Interviewer: How can a nanobody grip a surface that mixes greasy side chains, hydroxyls, exposed backbone and charges of both signs? That is the problem posed by this polymerase nucleotidyl transferase domain-containing protein from Verrucomicrobiota.

The target is: MPIPALDEHGLLPAGVHDCTLEEVRLRFGRFQGSDVRGRLFARLAELLSELMRSELVASVVVDGSFVTAKPSPNDVDLLIVLKADHDWTADLGAFDYGLVSSTRMRRRFGFDVLVAEDGSRLYQRFVKFFSGNRENPTAAKGVLRIRL

The starting nanobody is: QVQLQESGGGLVQAGGSLRLSCAASGHTFDIGGMGWFRQAPGKEREFVGAITLSLGFPSYADSVKDRFTISRDNAKNTVYLEMNNLKPEDTAVYYCAARDFFFVYPELPKPYAYWGQGTQVTVSS

Co-folded model of the target and the binder:
Amino acid sequence: MPIPALDEHGLLPAGVHDCTLEEVRLRFGRFQGSDVRGRLFARLAELLSELMRSELVASVVVDGSFVTAKPSPNDVDLLIVLKADHDWTADLGAFDYGLVSSTRMRRRFGFDVLVAEDGSRLYQRFVKFFSGNRENPTAAKGVLRIRL
Amino acid sequence: QVQLQESGGGLVQAGGSLRLSCAASGHTFDIGGMGWFRQAPGKEREFVGAITLSLGFPSYADSVKDRFTISRDNAKNTVYLEMNNLKPEDTAVYYCAARDFFFVYPELPKPYAYWGQGTQVTVSS
């Protein structure tokens, strides 16, 4: 279903909102008066294409100023959610470091990246971290999730 | 190459506090997360906690999460471990470690590519 309307503070309402990449493009990919969002969206689309081809990633949670009403957002913050049916503990050296390396993601795309296994305690903690409202700590804000 | 140097260890009475520091030098753009492990005599090395450098997200072992706090100062390439309400079972050599940031299983030592030499913390009863 479509991405919900932003609240009076320019933030998504609380919750994890499932959406498509096209819905992200339509809502956040272009604001009048700046090309910043177009450039950020193009990089996000490129990254998601790579993650989809890997077949190791279940979804991506999207946060940061990109998913707000901010006219010229500074960043896209991502949580890469790994498929739970792969044994991530048995062969950490076999990970495709390019998919989950925060330093490589920052160099290639300029994104801050967290990584967690789907359904894990760490996933829950990272979603809570992204959902925090720093100006009102008792209120939560929403984030987007794109299933791959 | 990244070099890690711990400091701040020492002898402290039970119930007391210490603050450990870990300064990173060299190619620090190659690391995205730093953590603390500890090893008591005759025991396996155990995870204490870790922090992401860019986002500042901390993780802790259950045994310490209400007493220890990890923080960072990116301008100094330094991570801190503030240890409060120390107990004799906290006695160990504390090691700083760093990794290219896969925050999948921060408690596993193998993904940490860089390690300090360790600093002794001794908590007397």

Designer: Every structure and outcome here is a computer prediction, with no laboratory measurement behind it. Numbering runs sequentially along each chain, without an antibody scheme. At the start, the binder's CDR1 meets target Arg107, CDR2 lies against target Leu114 and the helix bearing Phe126, and CDR3 covers the target from Trp88 to Thr103.

Interviewer: What does F57Y+Y105G do to that binder?

Designer: It is predicted to be harmful, so the start remains the running best. In CDR2, Phe57 packed against target Arg125, Phe126 and Phe129. In CDR3, Tyr105 lay on target Trp88 and Thr89 and hydrogen-bonded to Glu117. The variant has no reliable placement, and either the added hydroxyl or the lost ring could be responsible.

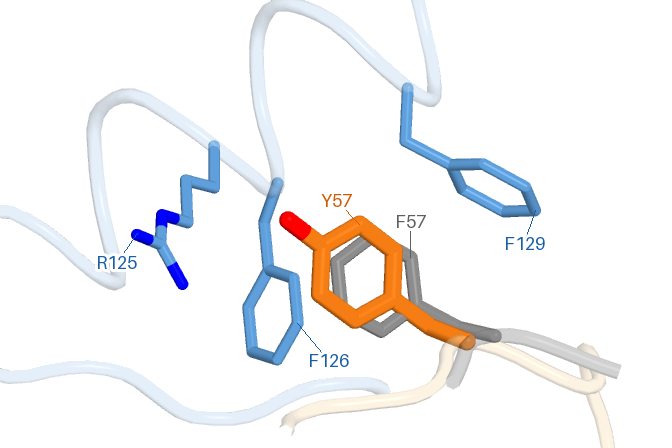
F57Y beside target Arg125, Phe126 and Phe129, with the old side chain gray, the new one orange and target residues blue. Each close-up shows one of several predicted models, with close polar atoms joined by dashes; the discussion ignores those that don't recur across predictions.

Interviewer: And F29W+L55M+F102N+V104L?

Designer: This step is predicted to be strongly beneficial and becomes the running best. Binder Asn102 gives up a ring's packing on target Tyr97 but hydrogen-bonds to the backbone of target Val100 and Val113. A small amide plausibly suits that exposed backbone. Met55 extends leucine's contacts to target Asp77, Val113 and Phe130, and Leu104 moves from target Val115 to Leu82, Trp88 and Ala116. Trp29 loses a backbone bond to target Arg107. No single change can claim the gain.

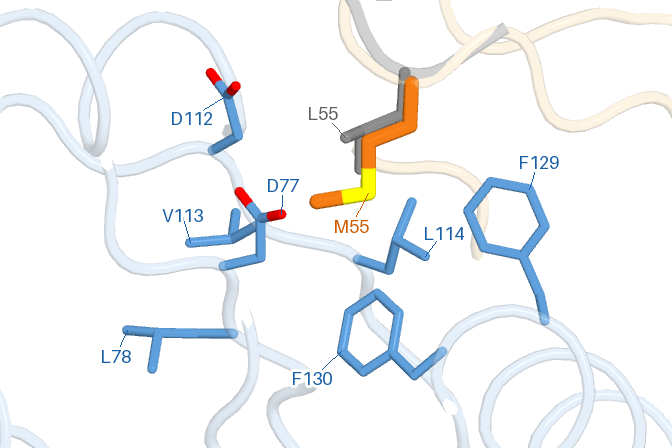
L55M among target Asp77, Asp112, Val113, Leu114, Phe129 and Phe130.

Interviewer: What about W29F+P58T?

Designer: The pair is predicted to be helpful and is kept. Trp29 only grazed target Thr103, whereas the restored Phe29 makes a backbone hydrogen bond to target Arg106. Thr58 retains proline's backbone bond to target Arg125.

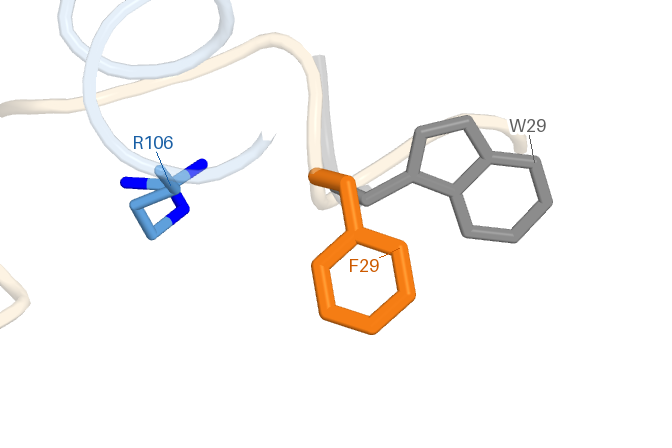
W29F near target Arg106.

Interviewer: Next, D30Q+M55D?

Designer: That is predicted to be severely deleterious and is dropped. Binder Asp30 had a salt bridge to target Arg107, which neutral glutamine cannot make. Asp55 would put a negative charge near target Asp77 and Asp112. Repulsion is plausible, but the model finds no dependable pose.

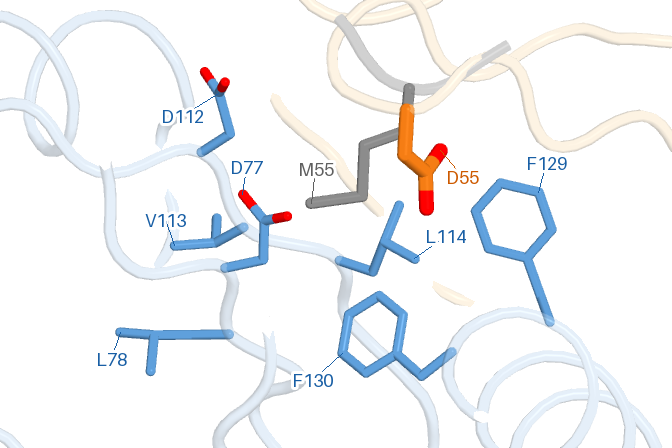
M55D laid onto the earlier design's pose, near target Asp77, Asp112, Leu114 and Phe129.

Interviewer: How does I31V+P111K fare?

Designer: It is predicted to be beneficial, giving a new running best. Pro111 had no lasting contact, while Lys111 hydrogen-bonds to the backbone of target Trp88, Thr89 and Ala90. A lysine amine suits a loop's carbonyl oxygens. In CDR1, Val31 rests on target Arg106, which isoleucine only brushed, and Asp30's salt bridge moves there too.

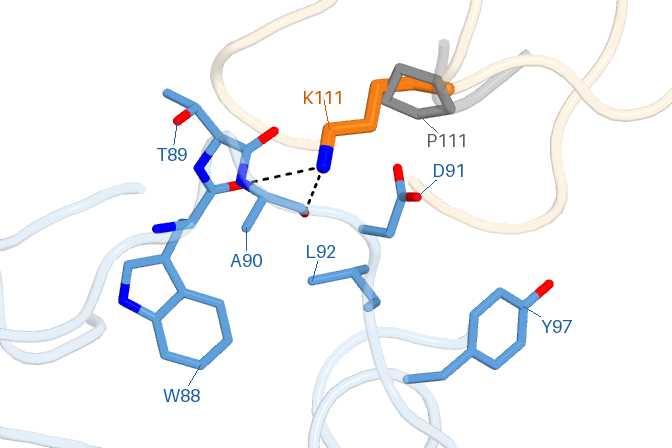
P111K beside the target loop containing Trp88, Thr89 and Ala90.

Interviewer: And G32A+M55K+F101A?

Designer: The combination is predicted to be very harmful and is discarded. Binder Phe101 covered target Leu92, Tyr97 and Val100, a hydrophobic patch too broad for alanine. Lys55 trades much of methionine's packing for a salt bridge to target Asp77, and sits near the like charge of target Arg134. Ala32, like glycine, hardly meets the target. The blame cannot be divided from this step alone.

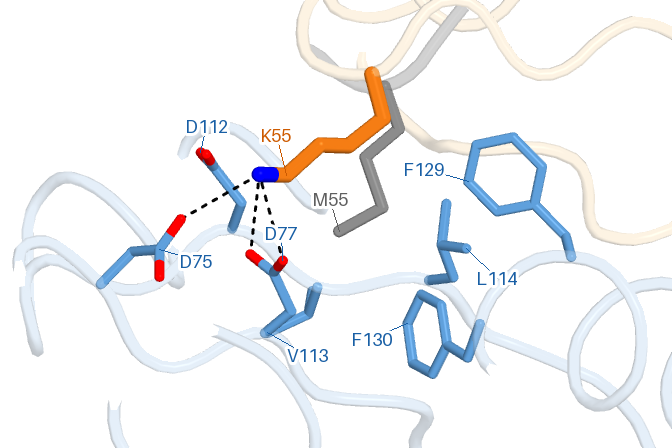
M55K near target Asp77, Asp112 and Phe129.

Interviewer: What comes of G32S+S54Y?

Designer: This is predicted to be neutral, so the running best stands. Binder Ser54 packed on target Asp112, but Tyr54 merely skims target Arg106, and Ser32 makes little contact. New hydrogen bonds in CDR3 may offset CDR1's lost hold on Arg106.

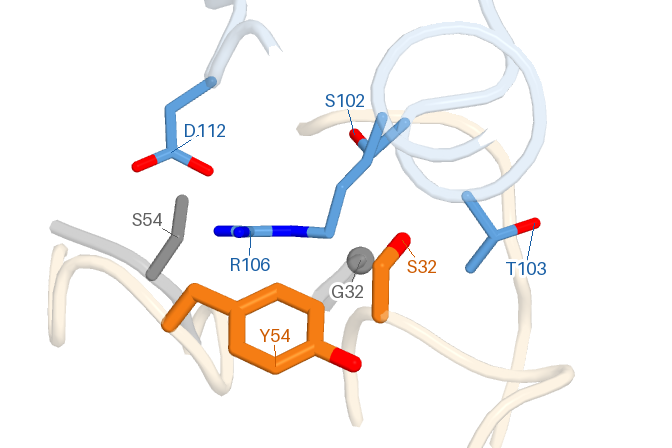
S54Y and G32S near target Ser102, Thr103, Arg106 and Asp112.

Interviewer: And G32S+S54Y+M55K?

Designer: Together they are predicted to be helpful, and all three carry forward. Only Lys55 differs from the previous step, so it makes the difference in this setting. It keeps just target Phe129 from methionine's contacts, while binder Tyr54 now packs on target Asp112 and Leu114, and binder Phe57 also reaches Leu114. Lysine may leave room for those rings.

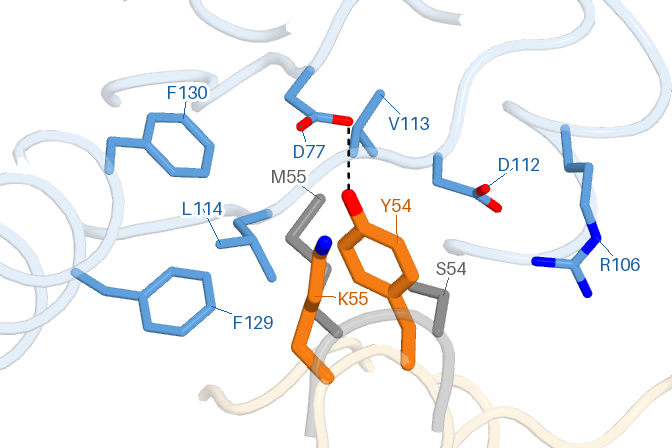
M55K and S54Y near target Asp112, Leu114 and Phe129.

Interviewer: What about Y54H+D100E+N102K?

Designer: It is predicted to be strongly deleterious and is set aside. Binder Asp100 hydrogen-bonded to target Tyr97, Ser101, Ser102 and Thr103, and binder Asn102 to the backbone of target Val100, Val113 and Val115. Longer side chains may overshoot those partners, and histidine might cover target Leu114 less well. Without a trustworthy pose, that is conjecture.

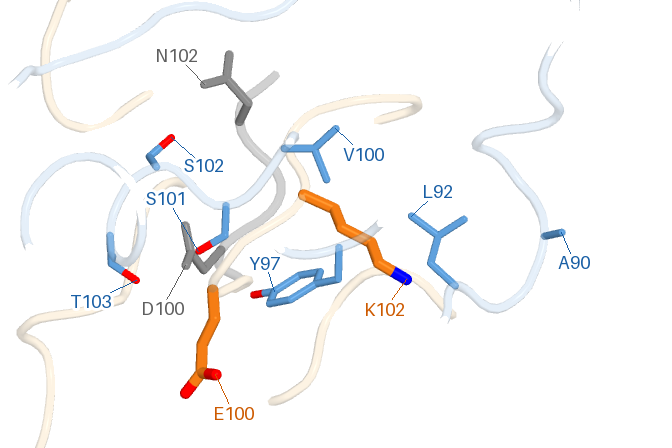
N102K and D100E laid onto the earlier design's pose, near target Tyr97 and Val100 through Thr103.

Interviewer: How about F101L+F103Y+L108I?

Designer: This CDR3 step is predicted to be very harmful, and the running best holds. Leu101 falls short of target Leu92. Binder Phe103 packed on target Leu122 and Phe126, but Tyr103 has no stable contact, perhaps because its hydroxyl fits that greasy spot poorly. Ile108 keeps leucine's contact with target Thr89.

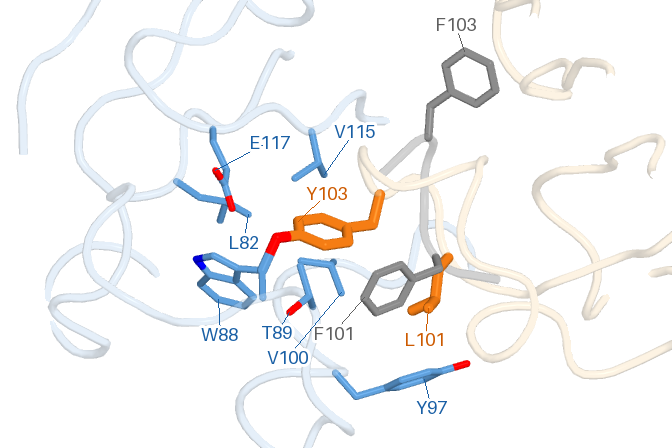
F101L and F103Y, with target residues including Trp88, Tyr97, Val100 and Val115.

Interviewer: And V31P+Y54K+T58Q+D100H?

Designer: The set is predicted to be highly deleterious and is not kept. The pose shifts, and His100 loses aspartate's whole hydrogen-bond network. Lys54 leaves target Asp112 and Leu114 and lies near the positive target Arg106. Pro31 loses a faint contact, while Gln58 preserves the backbone bond to target Arg125.

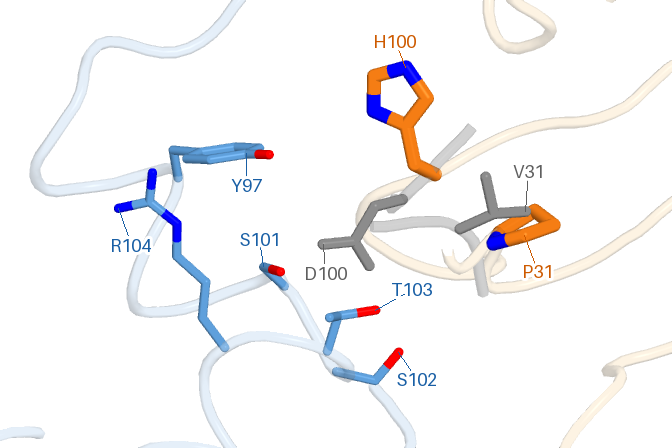
D100H and V31P near target Tyr97 and Ser101 through Arg104.

Interviewer: What does D100R+F101L+K111R do?

Designer: It is predicted to be severely harmful, so it goes no further. Arg100 swaps the network for one backbone pairing with target Ser102 and approaches the like charge of target Arg107. Leu101 again misses target Leu92. Of lysine's backbone partners, Arg111 retains only target Trp88.

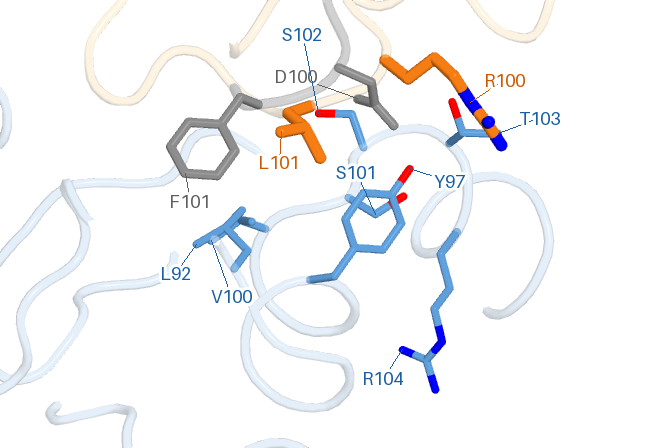
D100R and F101L near target Leu92, Tyr97 and Val100 through Arg104.

Interviewer: And F57H+F101W?

Designer: This pair is predicted to be very deleterious and is dropped. The more polar His57 keeps target Phe126 but loses Leu114 and Phe129. Trp101 meets the same residues as phenylalanine, though its bulk might explain the hydrogen bonds lost by its binder neighbors Asp100 and Asn102.

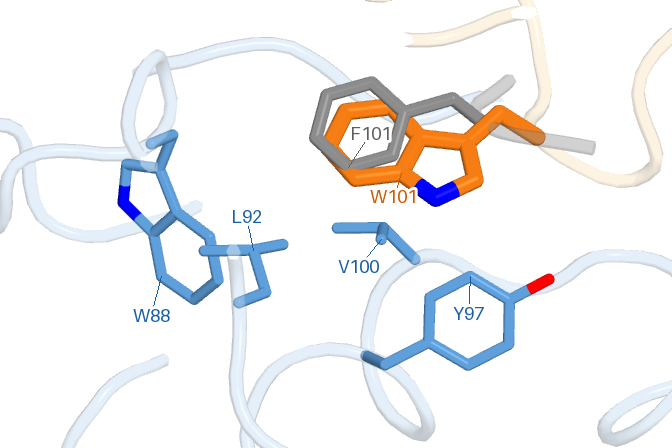
F101W beside target Trp88, Leu92, Tyr97 and Val100.

Interviewer: What of D100S+F101I?

Designer: Those changes are predicted to be strongly harmful, leaving the running best in place. Binder Ser100 still bonds to target Tyr97 and Ser102 but loses Ser101 and Thr103. Ile101, like leucine, does not reach target Leu92.

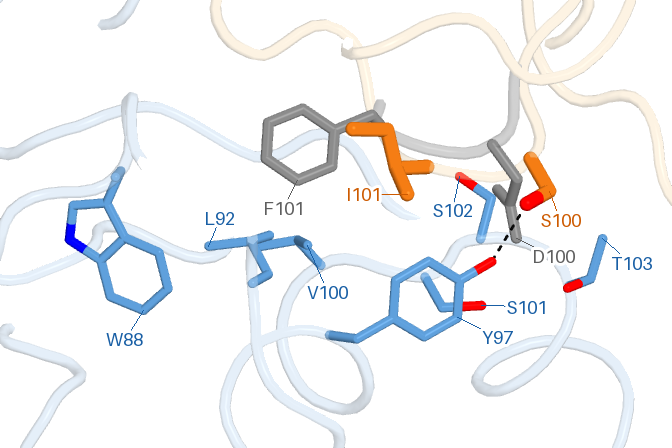
D100S and F101I near target Leu92, Tyr97 and Val100 through Thr103.

Interviewer: How does Y54F+D100N+L108I+K110R turn out?

Designer: It is predicted to be highly deleterious and is discarded. Binder Asn100 has aspartate's shape but only part of its network, hinting that the charge matters. Ile108 slips off target Thr89. Phe54 adds packing on target Asp77 and Val113, and Arg110 adds a salt bridge to target Asp91, yet these do not rescue it.

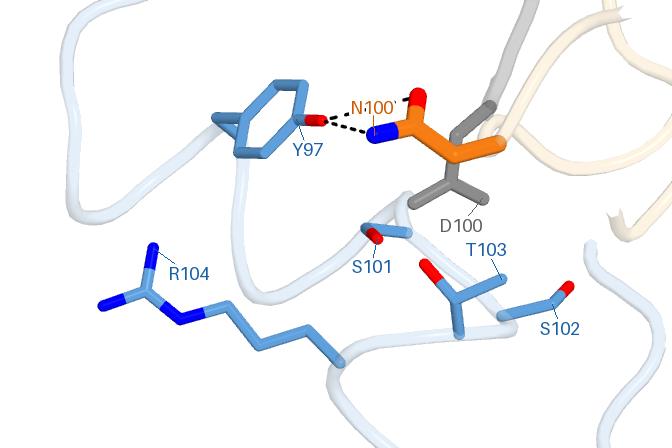
D100N near target Tyr97 and Ser101 through Arg104.

Interviewer: And F29Y+S32A+L108D?

Designer: This step is predicted to be very harmful and is not adopted. Asp108 gives up most of leucine's packing on target Thr89, and binder Asp100's bonds rearrange. Tyr29 gains a backbone bond to target Arg106, and Ala32 remains peripheral. The contacts do not fully explain so large a loss.

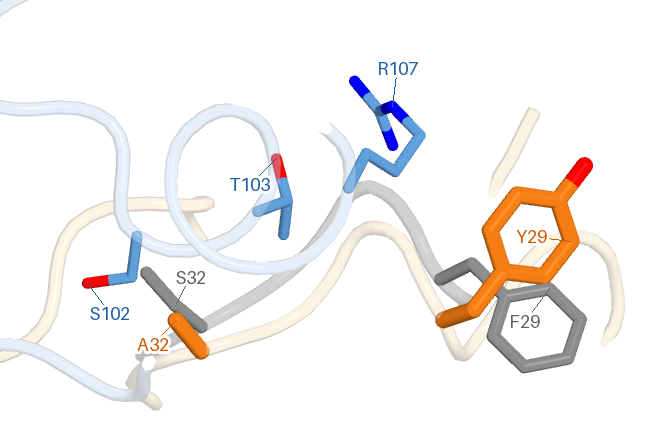
F29Y and S32A near target Ser102, Thr103 and Arg107.

Interviewer: Which design is best overall?

Designer: The one reached with G32S+S54Y+M55K, which is predicted to be far better than the start and has a confidently modelled interface.

Its sequence is: QVQLQESGGGLVQAGGSLRLSCAASGHTFDVSGMGWFRQAPGKEREFVGAITLYKGFTSYADSVKDRFTISRDNAKNTVYLEMNNLKPEDTAVYYCAARDFNFLYPELPKKYAYWGQGTQVTVSS

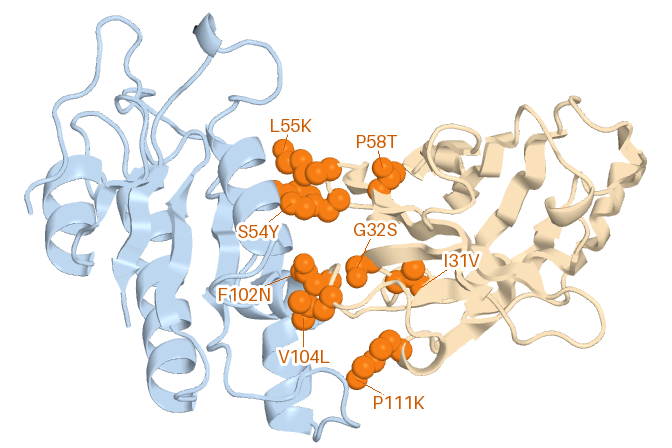
The final complex, with the target pale blue, the binder pale orange and side chains that differ from the start as orange spheres.

Interviewer: So what does this target want?

Designer: The predictions favor a CDR3 that alternates short polar groups with rings. Binder Asp100 bonds to target Tyr97 and Ser101 through Thr103, Phe101 covers target Leu92, Tyr97 and Val100, Asn102 engages the target's Val113 to Val115 strand, and Phe103 meets target Leu122 and Phe126. Further along, binder Leu104, Tyr105 and Leu108 supply packing, and Lys110 and Lys111 hold the backbone around target Thr89. In CDR2, they favor Tyr54 and Phe57 over target Leu114, with Lys55 alongside.

They disfavor replacing binder Asp100 or Phe101, making 57 or 103 more polar, and placing acids at 55 or 108, though all those changes came with others. Extra salt bridges are a poor guide, since binder Lys55 pairs with target Asp77 only in variants predicted to be worse.